# Reading an Antibody Interface on a HigA-Family Antidote Protein

The target is an addiction module antidote protein of the HigA family, from Pseudomonadota; such proteins neutralize a partner toxin in bacteria. The binder is an antibody Fv, a heavy-chain and a light-chain variable domain.

Target sequence: MTIRRQDVDAGRIDFKDMMRGSRKVYLPHPGRILMQEWLEPLDISAYRLAHELAVPLSRISAILNGKRSISADTALRLARFFSTSPNLWLGLQQAYDLDQERRLSGRQIESAVHPLGREAA

Starting binder: VH: EVQLVQSGAEVKKPGESLKISCKGSGYTFTSYLIGWVRQMPGKGLEWMGIINPRNSLTRYSPSFQGQVTISADKSISTAYLQWSSLKASDTAMYYCARNNKLLFYLEFWGQGTLVTVSS VL: DIQMTQSPSSLSASVGDRVTITCRASQSVYKSLNWYQQKPGKAPKLLIYAADNLHSGVPSRFSGSGSGTDFTLTISSLQPEDFATYYCQQSWDSPRTFGQGTKVEVK

Predicted starting complex, target first:
């Protein structure tokens, strides 16, 4: 699943498809999407982004390297700088987190937790 | 070890085409940008542009836009600088360099390719 | 384009001298300023990145300072191998322009 900036600009992003369980392709960390769809096409360094967002470079570097989540604070700053919805960044993070957790714990959760109103077998 | 190895010196006539190369080794080629820098005889360094080898996205200095083509073949870890019709004023040393993605400094440089264009 | 102006264009110095080279940007580049050394017939070599960070393997006699528009490269005690041309470069905005260079010559 690849998120393109042109699709975001056109309002075509549907996070429901990204949040469904899937065995096809790993979802990328939001930092990779930020790098590939914003920083690279706009020729903006991590240093410049950190400065423009008024945050430490270490925060941006960690997000871009997939080692740190996009927080609500970071989402608001990115949204203002790039003229996007904050929900874009939070949605990318949520989709990534769900994908990772389903791969790690999905079978255990489905075995241990049953839908409300289901009879025990 | 990170290395950028450029193609050999070229002697050309005006109007001829030329494509010079820069081969990266010792690192994941698609993980870094490659920049090109011109140095005319006895002059300083001029930033020509960059390419992202992963997707071939390029950026040119306005002074070089339309004058050269920067390209890459990621399957052989090689970036290229290309002229369709050389001019005498293209006589220069051309360097490739690996661009740091966080801070945009040029950490590793090729040895340079001397291009001489004369009648 | 952000213009980078170095001063002086050249200087003569002796081994052991303290050498100071300045670089001025036409608009703020914050700390996105790098310094390179080039010896005749050789490729440039990175010395300082982000205004004041010494690149790996560069002798501690080299230092950088500054932020915004005014930057300085200092060689605390010039060595015979330091006779070279030095370039600053801003990496804040495209195109990532170089200064015109400062040639450090033997006196």
């Amino acid at each position: 699943m690849t998120i393109r900036r042109q699709d975001v600009d056109a309002g075509r992003i549907d996070f429901k498809d990204m949040m469904r369980g899937s065995r096809k392709v790993y979802l990328p960390h939001p930092g990779r999407i930020l790098m590939q769809e914003w920083l690279e096409p706009l020729d903006i360094s991590a240093y410049r982004l950190a400065h423009e967002l008024a945050v430490p470079l270490s925060r941006i570097s960690a997000i871009l390297n997939g080692k740190r989540s996009i927080s609500a604070d970071t989402a608001l700053r990115l949204a203002r700088f790039f003229s996007t919805s904050p929900n874009l960044w939070l949605g990318l993070q949520q989709a990534y987190d769900l994908d990772q957790e389903r791969r790690l714990s999905g079978r255990q959760i489905e075995s241990a937790v049953h839908p409300l109103g289901r009879e025990a077998a | 070890e990170v290395q950028l190895v450029q193609s050999g010196a070229e002697v050309k006539k005006p109007g001829e085409s030329l494509k010079i190369s820069c081969k990266g080794s010792g690192y994941t080629f698609t993980s870094y940008l490659i920049g090109w820098v011109r140095q005319m005889p006895g002059k300083g360094l001029e930033w020509m542009g960059i390419i992202n080898p992963r997707n071939s996205l390029t950026r040119y200095s306005p002074s070089f836009q339309g004058q050269v083509t920067i390209s890459a073949d990621k399957s052989i870890s090689t970036a290229y600088l290309q002229w369709s019709s050389l001019k005498a004023s293209d006589t220069a040393m051309y360097y490739c360099a690996r661009n740091n993605k966080l801070l945009f400094y040029l950490e590793f440089w090729g040895q340079g390719t001397l291009v001489t264009v004369s009648s | 384009d952000i213009q980078m102006t170095q001063s002086p264009s050249s200087l003569s110095a002796s081994v052991g001298d303290r050498v100071t080279i300045t670089c001025r940007a036409s608009q703020s580049v914050y700390k996105s300023l790098n310094w390179y050394q080039q010896k005749p017939g050789k490729a440039p070599k990175l010395l300082i990145y982000a205004a004041d960070n010494l690149h790996s393997g560069v002798p501690s006699r080299f230092s950088g300072s500054g932020s915004g528009t005014d930057f300085t490269l200092t060689i605390s005690s010039l060595q015979p191998e330091d006779f070279a041309t030095y370039y600053c470069q801003q990496s804040w905005d495209s195109p990532r322009t170089f200064g015109q260079g400062t040639k450090v010559e033997v006196k």

Residues are numbered sequentially along each chain. Everything below, structures and outcomes alike, was computed; nothing was measured in an assay.

The site is mostly helical. Target M35, Q36, E40, P41 and L42 lie on one side of a short loop, D43 to S45, and A46, Y47, R48, H51, E52, L57 and S61 follow it. The surface mixes acidic points (E40, D43), a basic one (R48), an exposed aromatic ring (Y47) and small or nonpolar patches. In the starting model, heavy-chain CDR-H2 faced E40 and P41, CDR-H3 ran along D43 to Y47 and S61, and the light chain covered Y47, R48 and H51.

Each trial changed the incumbent, the best design so far, and was carried forward only if predicted to bind better.

## Trial 1: heavy-chain R54S and L102A, light-chain S32R

Heavy-chain R54 packed on target Q36 and formed a salt bridge with E40. Heavy-chain L102 packed on A46 and S61 while its backbone hydrogen-bonded to the backbones of A46 and Y47. Light-chain S32 packed on Y47.

The three substitutions together were predicted to be highly unfavorable for binding, and the incumbent stood. The model gave no reliable placement for the variant, so its new contacts cannot be read. Serine cannot replace the charge that R54 offered E40, which may be part of the loss.

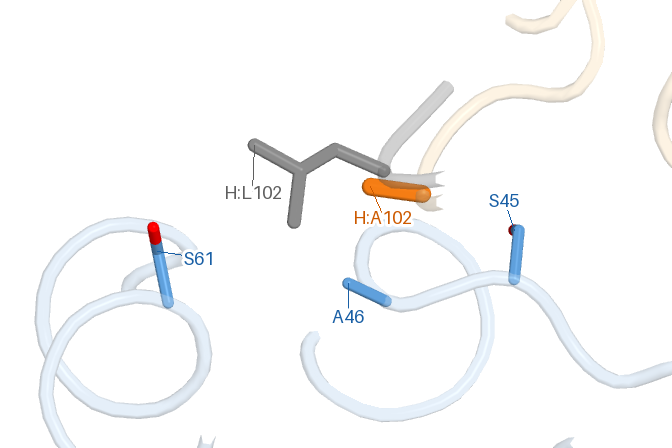
Heavy-chain L102A near target S45, A46 and S61, with the variant laid onto the earlier pose; old side chain gray, new one orange, target residues blue. Only one of the repeated predictions is pictured each time, with dashes for its possible hydrogen bonds; the description keeps to bonds found in a majority of the models.

## Trial 2: heavy-chain I50L and K101N, light-chain R96Y

Heavy-chain I50 made only marginal contact with target D43. Heavy-chain K101 formed a salt bridge with E40, and light-chain R96 formed one with D43.

Introduced into this binder, the set was predicted to be a neutral change for binding, so it was not carried forward. L50 made no lasting contact and N101 only grazed A46, but Y96 hydrogen-bonded to D43. That polar contact may have offset some of the lost charge pairing.

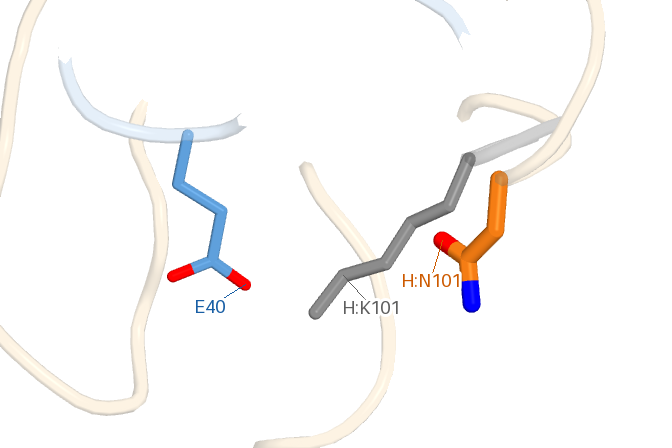
Heavy-chain K101N beside target E40.

## Trial 3: heavy-chain R54T and L102R

Both positions still had their original roles: R54 on target Q36 and E40, L102 along A46, Y47 and S61.

Predicted binding to the target, given this pair, dropped plainly, and the incumbent stayed. R102 kept the backbone hydrogen bonds and the packing on A46, and gained a hydrogen bond to S61. T54 held no steady contact. Threonine is shorter and uncharged, so the lost pairing with E40 is a plausible cause, though the trial does not separate the two substitutions.

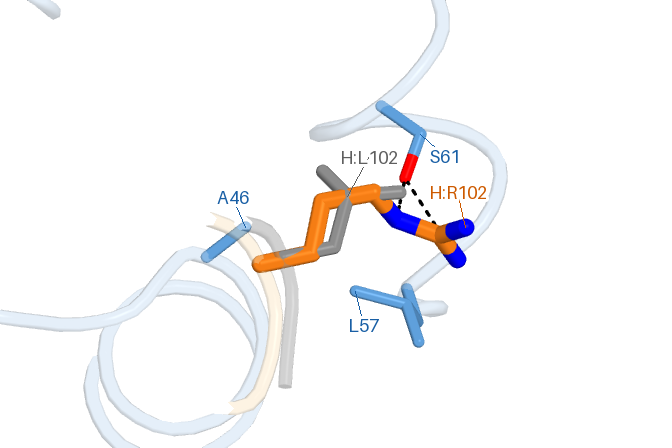
Heavy-chain L102R near target A46, L57 and S61.

## Trial 4: heavy-chain N52R and R59L, light-chain S94R

Heavy-chain N52 hydrogen-bonded to target E40. Heavy-chain R59 hydrogen-bonded to the backbone of P41 and packed on D43, while light-chain S94 was only at the edge of D43.

The set was predicted to be neutral for binding and was not kept. R52 packed on E40 and formed a salt bridge with it; L59 kept the packing on D43 but lost the bond to P41; R94 remained marginal. The new charge pair at E40 may have balanced the polar contact lost at position 59.

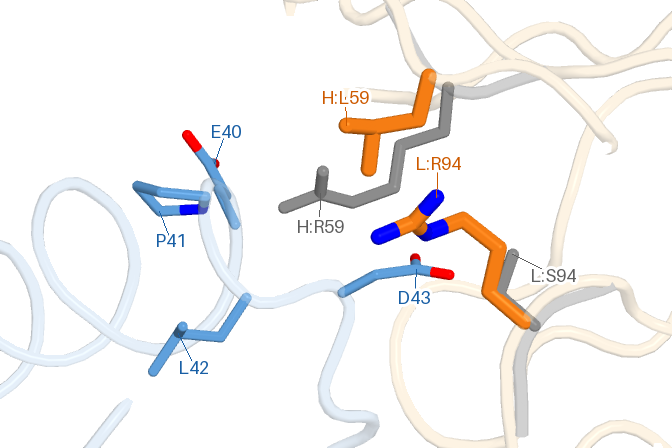
Heavy-chain R59L and light-chain S94R around target E40, P41, L42 and D43.

## Trial 5: heavy-chain I50L and L57M, light-chain S32Y

Heavy-chain I50 had little contact with D43, heavy-chain L57 packed on target E40 and P41, and light-chain S32 sat against Y47.

Introduced into this binder, the three substitutions were predicted to be a severe setback for binding, leaving the incumbent in place. No trustworthy arrangement emerged for the variant. Tyrosine is far larger than serine, so crowding beside Y47 is a reasonable suspicion; I50L had also been present in the neutral set of Trial 2.

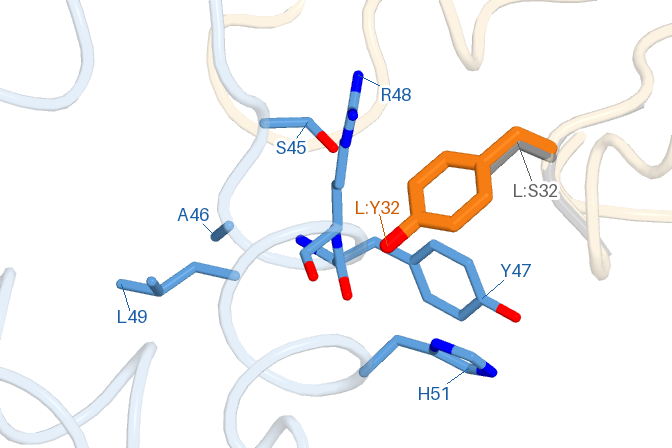
Light-chain S32Y near target S45 to L49 and H51, with the variant laid onto the earlier pose.

## Trial 6: heavy-chain R59D, light-chain Y30F and D93L

Heavy-chain R59 served target P41 and D43 as before. Light-chain Y30 packed on H51, and light-chain D93 formed a salt bridge with R48.

Predicted binding, given these three substitutions, fell sharply, and the incumbent was unchanged. The modelled complex was too uncertain to read contacts from. R59D would set a negative charge near the negative D43, a likely source of repulsion, but its share of the loss is unknown.

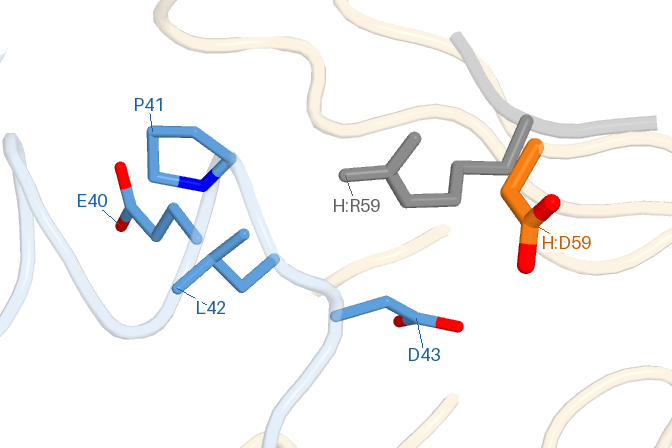
Heavy-chain R59D near target E40, P41, L42 and D43.

## Trial 7: heavy-chain L102Y, light-chain K31F

Heavy-chain L102 retained its packing and backbone bonds on target A46, Y47 and S61. Light-chain K31 reached Y47 through a hydrogen bond from its own backbone.

The pair was predicted to be strongly unfavorable for binding, and the incumbent held. Again no dependable pose was available, so the contacts neither explain the loss nor assign it to one substitution.

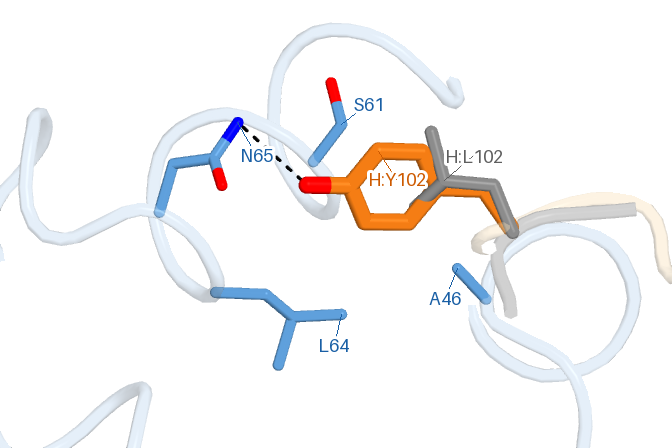
Heavy-chain L102Y near target A46, S61, L64 and N65.

## Trial 8: heavy-chain Y32H, light-chain S32A

Heavy-chain Y32 had no steady contact with the target. Light-chain S32 packed on Y47.

Introduced into this binder, the pair was predicted to be a large improvement for binding and became the new incumbent. H32 still touched nothing steadily. A32 kept the packing on Y47, and light-chain W92 additionally packed on E52. Small, nonpolar alanine may suit the space beside the Y47 ring, but the pair was never split, so credit remains shared.

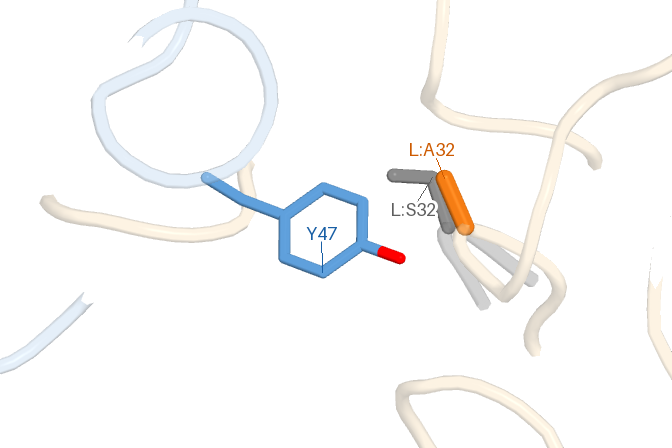
Light-chain S32A beside target Y47.

## Trial 9: heavy-chain R59A, light-chain S94F

In the new incumbent, heavy-chain R59 hydrogen-bonded to the backbone of target P41, and light-chain S94 hydrogen-bonded to D43.

Predicted binding, given this pair, dropped steeply, so neither substitution was retained. The variant's pose could not be trusted. Neither alanine nor phenylalanine can make the side-chain hydrogen bonds of the residue it replaced, a likely contributor; in Trial 4, the loss at position 59 had come with a new salt bridge elsewhere.

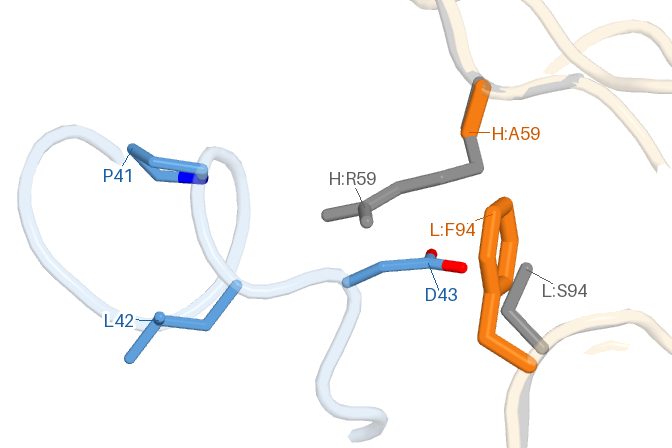
Heavy-chain R59A and light-chain S94F near target P41, L42 and D43, with the variant laid onto the earlier pose.

## Trial 10: heavy-chain L103I, light-chain K31M and R96Y

Heavy-chain L103 packed on target Y47, and light-chain K31 gave its backbone hydrogen bond to the same residue. Light-chain R96 held D43 by a salt bridge and a hydrogen bond to its backbone.

The set was predicted to be very unfavorable for binding, and the incumbent stayed. I103 only skimmed Y47 and L57. M31 kept the backbone bond and added packing on Y47, while Y96 packed on D43 and hydrogen-bonded to it. Weaker nonpolar packing at position 103 may have mattered, but the contacts do not account for so large a loss.

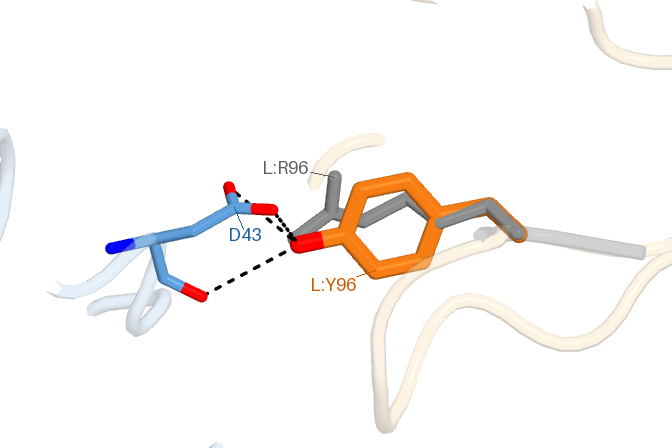
Light-chain R96Y beside target D43.

## Trial 11: heavy-chain L102D and F104N, light-chain Y30F

Heavy-chain L102 lay along target A46, Y47 and S61, heavy-chain F104 packed on I44 and S45, and light-chain Y30 packed on H51.

Introduced into this binder, the three were predicted to be a clear setback for binding, and the incumbent remained. D102 kept its backbone bonds and A46 packing and hydrogen-bonded to S61; F30 still packed on H51. N104, however, scarcely met S45. Replacing an aromatic ring with a small polar group probably cost packing on the loop. Light-chain contacts from W92 to E52 and from R96 to the D43 backbone also disappeared.

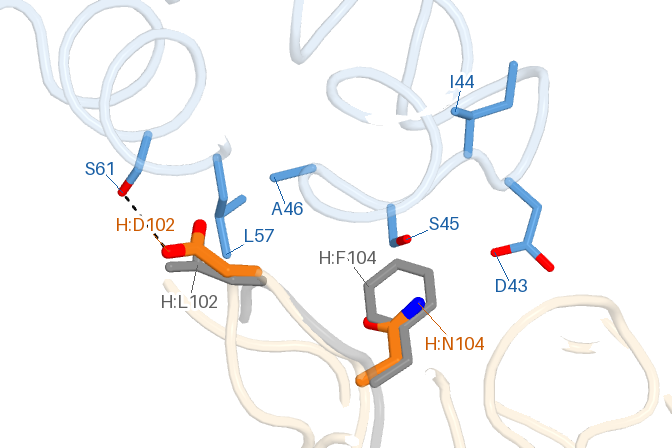
Heavy-chain L102D and F104N near target D43 to A46, L57 and S61.

## Trial 12: heavy-chain N99R and N100D, light-chain H55D

None of the three original residues had a steady contact with the target.

Predicted binding, given this set, rose plainly, and the variant became the incumbent. R99 formed a salt bridge with target D43, where heavy-chain R59 also gained one and F104 gained packing. D100 and D55 touched nothing steadily, and heavy-chain L57 lost its packing on E40. Added positive charge opposite D43 is the likeliest reason, though the three substitutions were not tested apart.

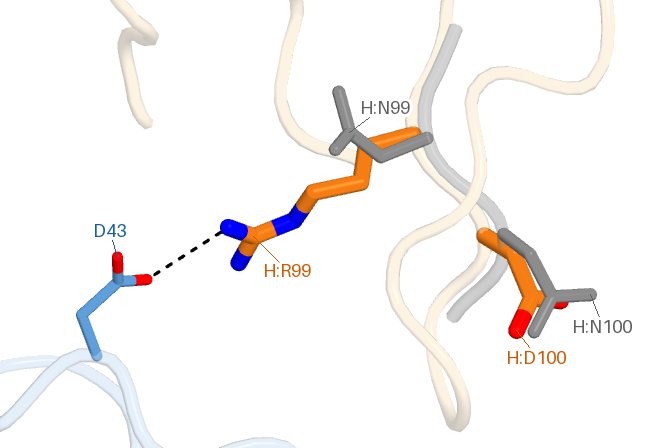
Heavy-chain N99R and N100D near target D43.

## Trial 13: heavy-chain L103M, light-chain R96I

Heavy-chain L103 packed on target Y47; light-chain R96 held D43 through its salt bridge and backbone-directed hydrogen bond.

The pair was predicted to be neutral for binding and was not carried forward. M103 packed on both Y47 and L57. I96 lost D43, and the salt bridge from heavy-chain R59 went too, though light-chain S94 now packed there. R99 still paired with D43, which may have cushioned the loss.

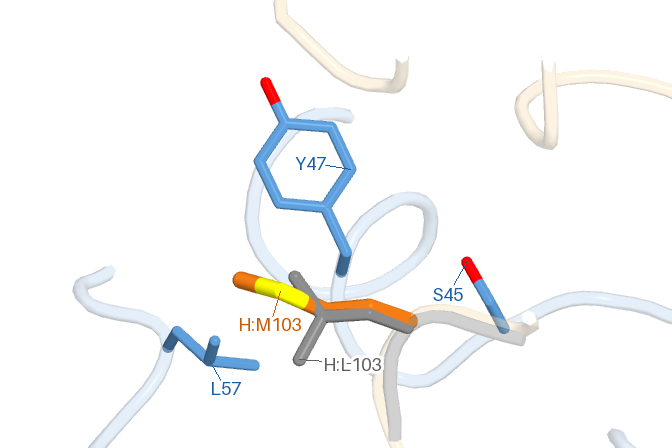
Heavy-chain L103M near target S45, Y47 and L57.

## Trial 14: heavy-chain N55G, L102F and L103F

Heavy-chain N55 had no steady contact. L102 covered target A46 and S61 beside its backbone bonds, and L103 packed on Y47.

Introduced into this binder, the set was predicted to be a neutral change for binding, so the incumbent stood. F102 kept the backbone bonds and packed on A46 and L64; F103 packed on Y47 and L57. G55 remained without contact. Phenylalanine is nonpolar like leucine, which may be why the exchange was tolerated.

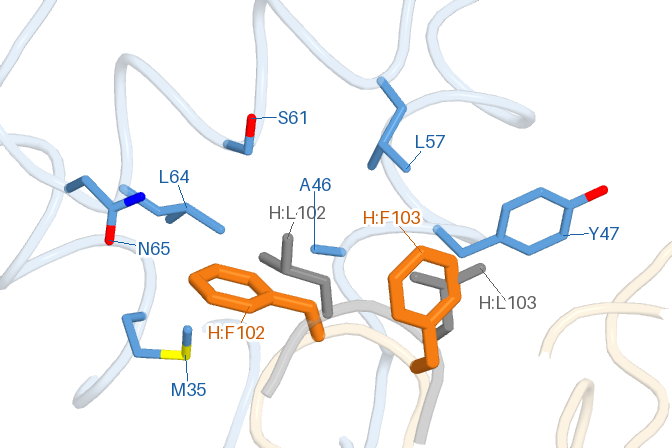
Heavy-chain L102F and L103F among target M35, A46, Y47, L57, S61, L64 and N65.

## Trial 15: heavy-chain R99Y and L102V, light-chain R96L

Heavy-chain R99 and light-chain R96 both formed salt bridges with target D43, and heavy-chain L102 packed on A46 and S61.

Predicted binding, given these three substitutions, sank heavily, and the incumbent was retained. Y99 and L96 had no steady contact. V102 kept a backbone bond to Y47 but not to A46, and packed on L57 instead. Losing two positive partners of D43 at once is a probable cause, with the change at position 102 a possible addition.

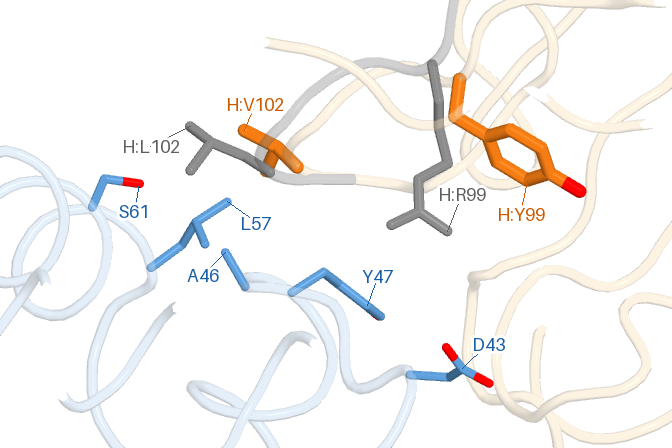
Heavy-chain L102V and R99Y near target D43, A46, Y47, L57 and S61.

## The resulting design

The best predicted binder was the incumbent from Trial 12, carrying heavy-chain Y32H, N99R and N100D with light-chain S32A and H55D. It was predicted to bind far better than the start.

Final binder: VH: EVQLVQSGAEVKKPGESLKISCKGSGYTFTSHLIGWVRQMPGKGLEWMGIINPRNSLTRYSPSFQGQVTISADKSISTAYLQWSSLKASDTAMYYCARRDKLLFYLEFWGQGTLVTVSS VL: DIQMTQSPSSLSASVGDRVTITCRASQSVYKALNWYQQKPGKAPKLLIYAADNLDSGVPSRFSGSGSGTDFTLTISSLQPEDFATYYCQQSWDSPRTFGQGTKVEVK

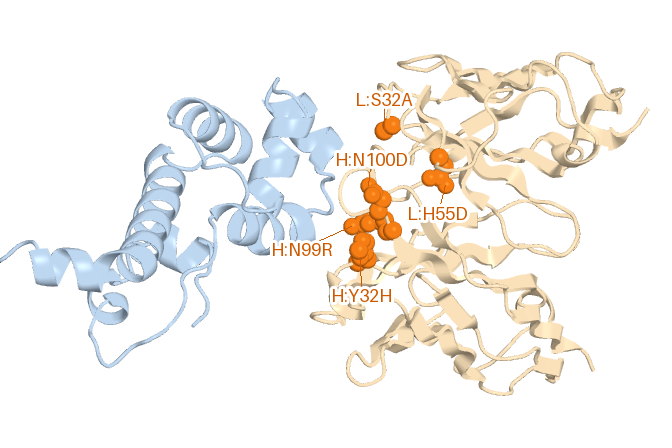
The whole final complex, target pale blue and binder pale orange, with side chains that differ from the start as orange spheres.

## What this target wants from a binder

The predictions favor positive charge around target D43. Heavy-chain R59 and R99 and light-chain R96 all serve it. Position 96 tolerated tyrosine or isoleucine in some sets, so no single arginine there is proven essential, but removing R96 and R99 together accompanied a large predicted loss. At position 59, leucine passed alongside N52R, while alanine and aspartate appeared only in sets that fared much worse.

Target E40 favors a long, positive side chain at heavy-chain 54; serine and threonine both appeared in losing sets. K101 looks less critical, since a set containing K101N was neutral.

Along A46, Y47 and S61, heavy-chain 102 and 103 favor large nonpolar side chains. Leucine served at both, and phenylalanine at both was tolerated together, as was methionine at 103. At 102, alanine, valine, tyrosine, arginine and aspartate all came with predicted losses, even where the backbone bonds survived. An aromatic residue at heavy-chain 104 suits the loop from D43 to S45.

On the light chain, position 32 favors something small beside Y47: alanine was in a winning pair, arginine and tyrosine in losing sets. Keeping D93 opposite R48 is the cautious choice, as its one replacement, by leucine, came in a much worse set. The main things to avoid are negative charge near D43, bulk at light-chain 32, and the loss of several charged contacts at once. Most of these lessons rest on substitutions made together, so they are best treated as guides for single-change tests.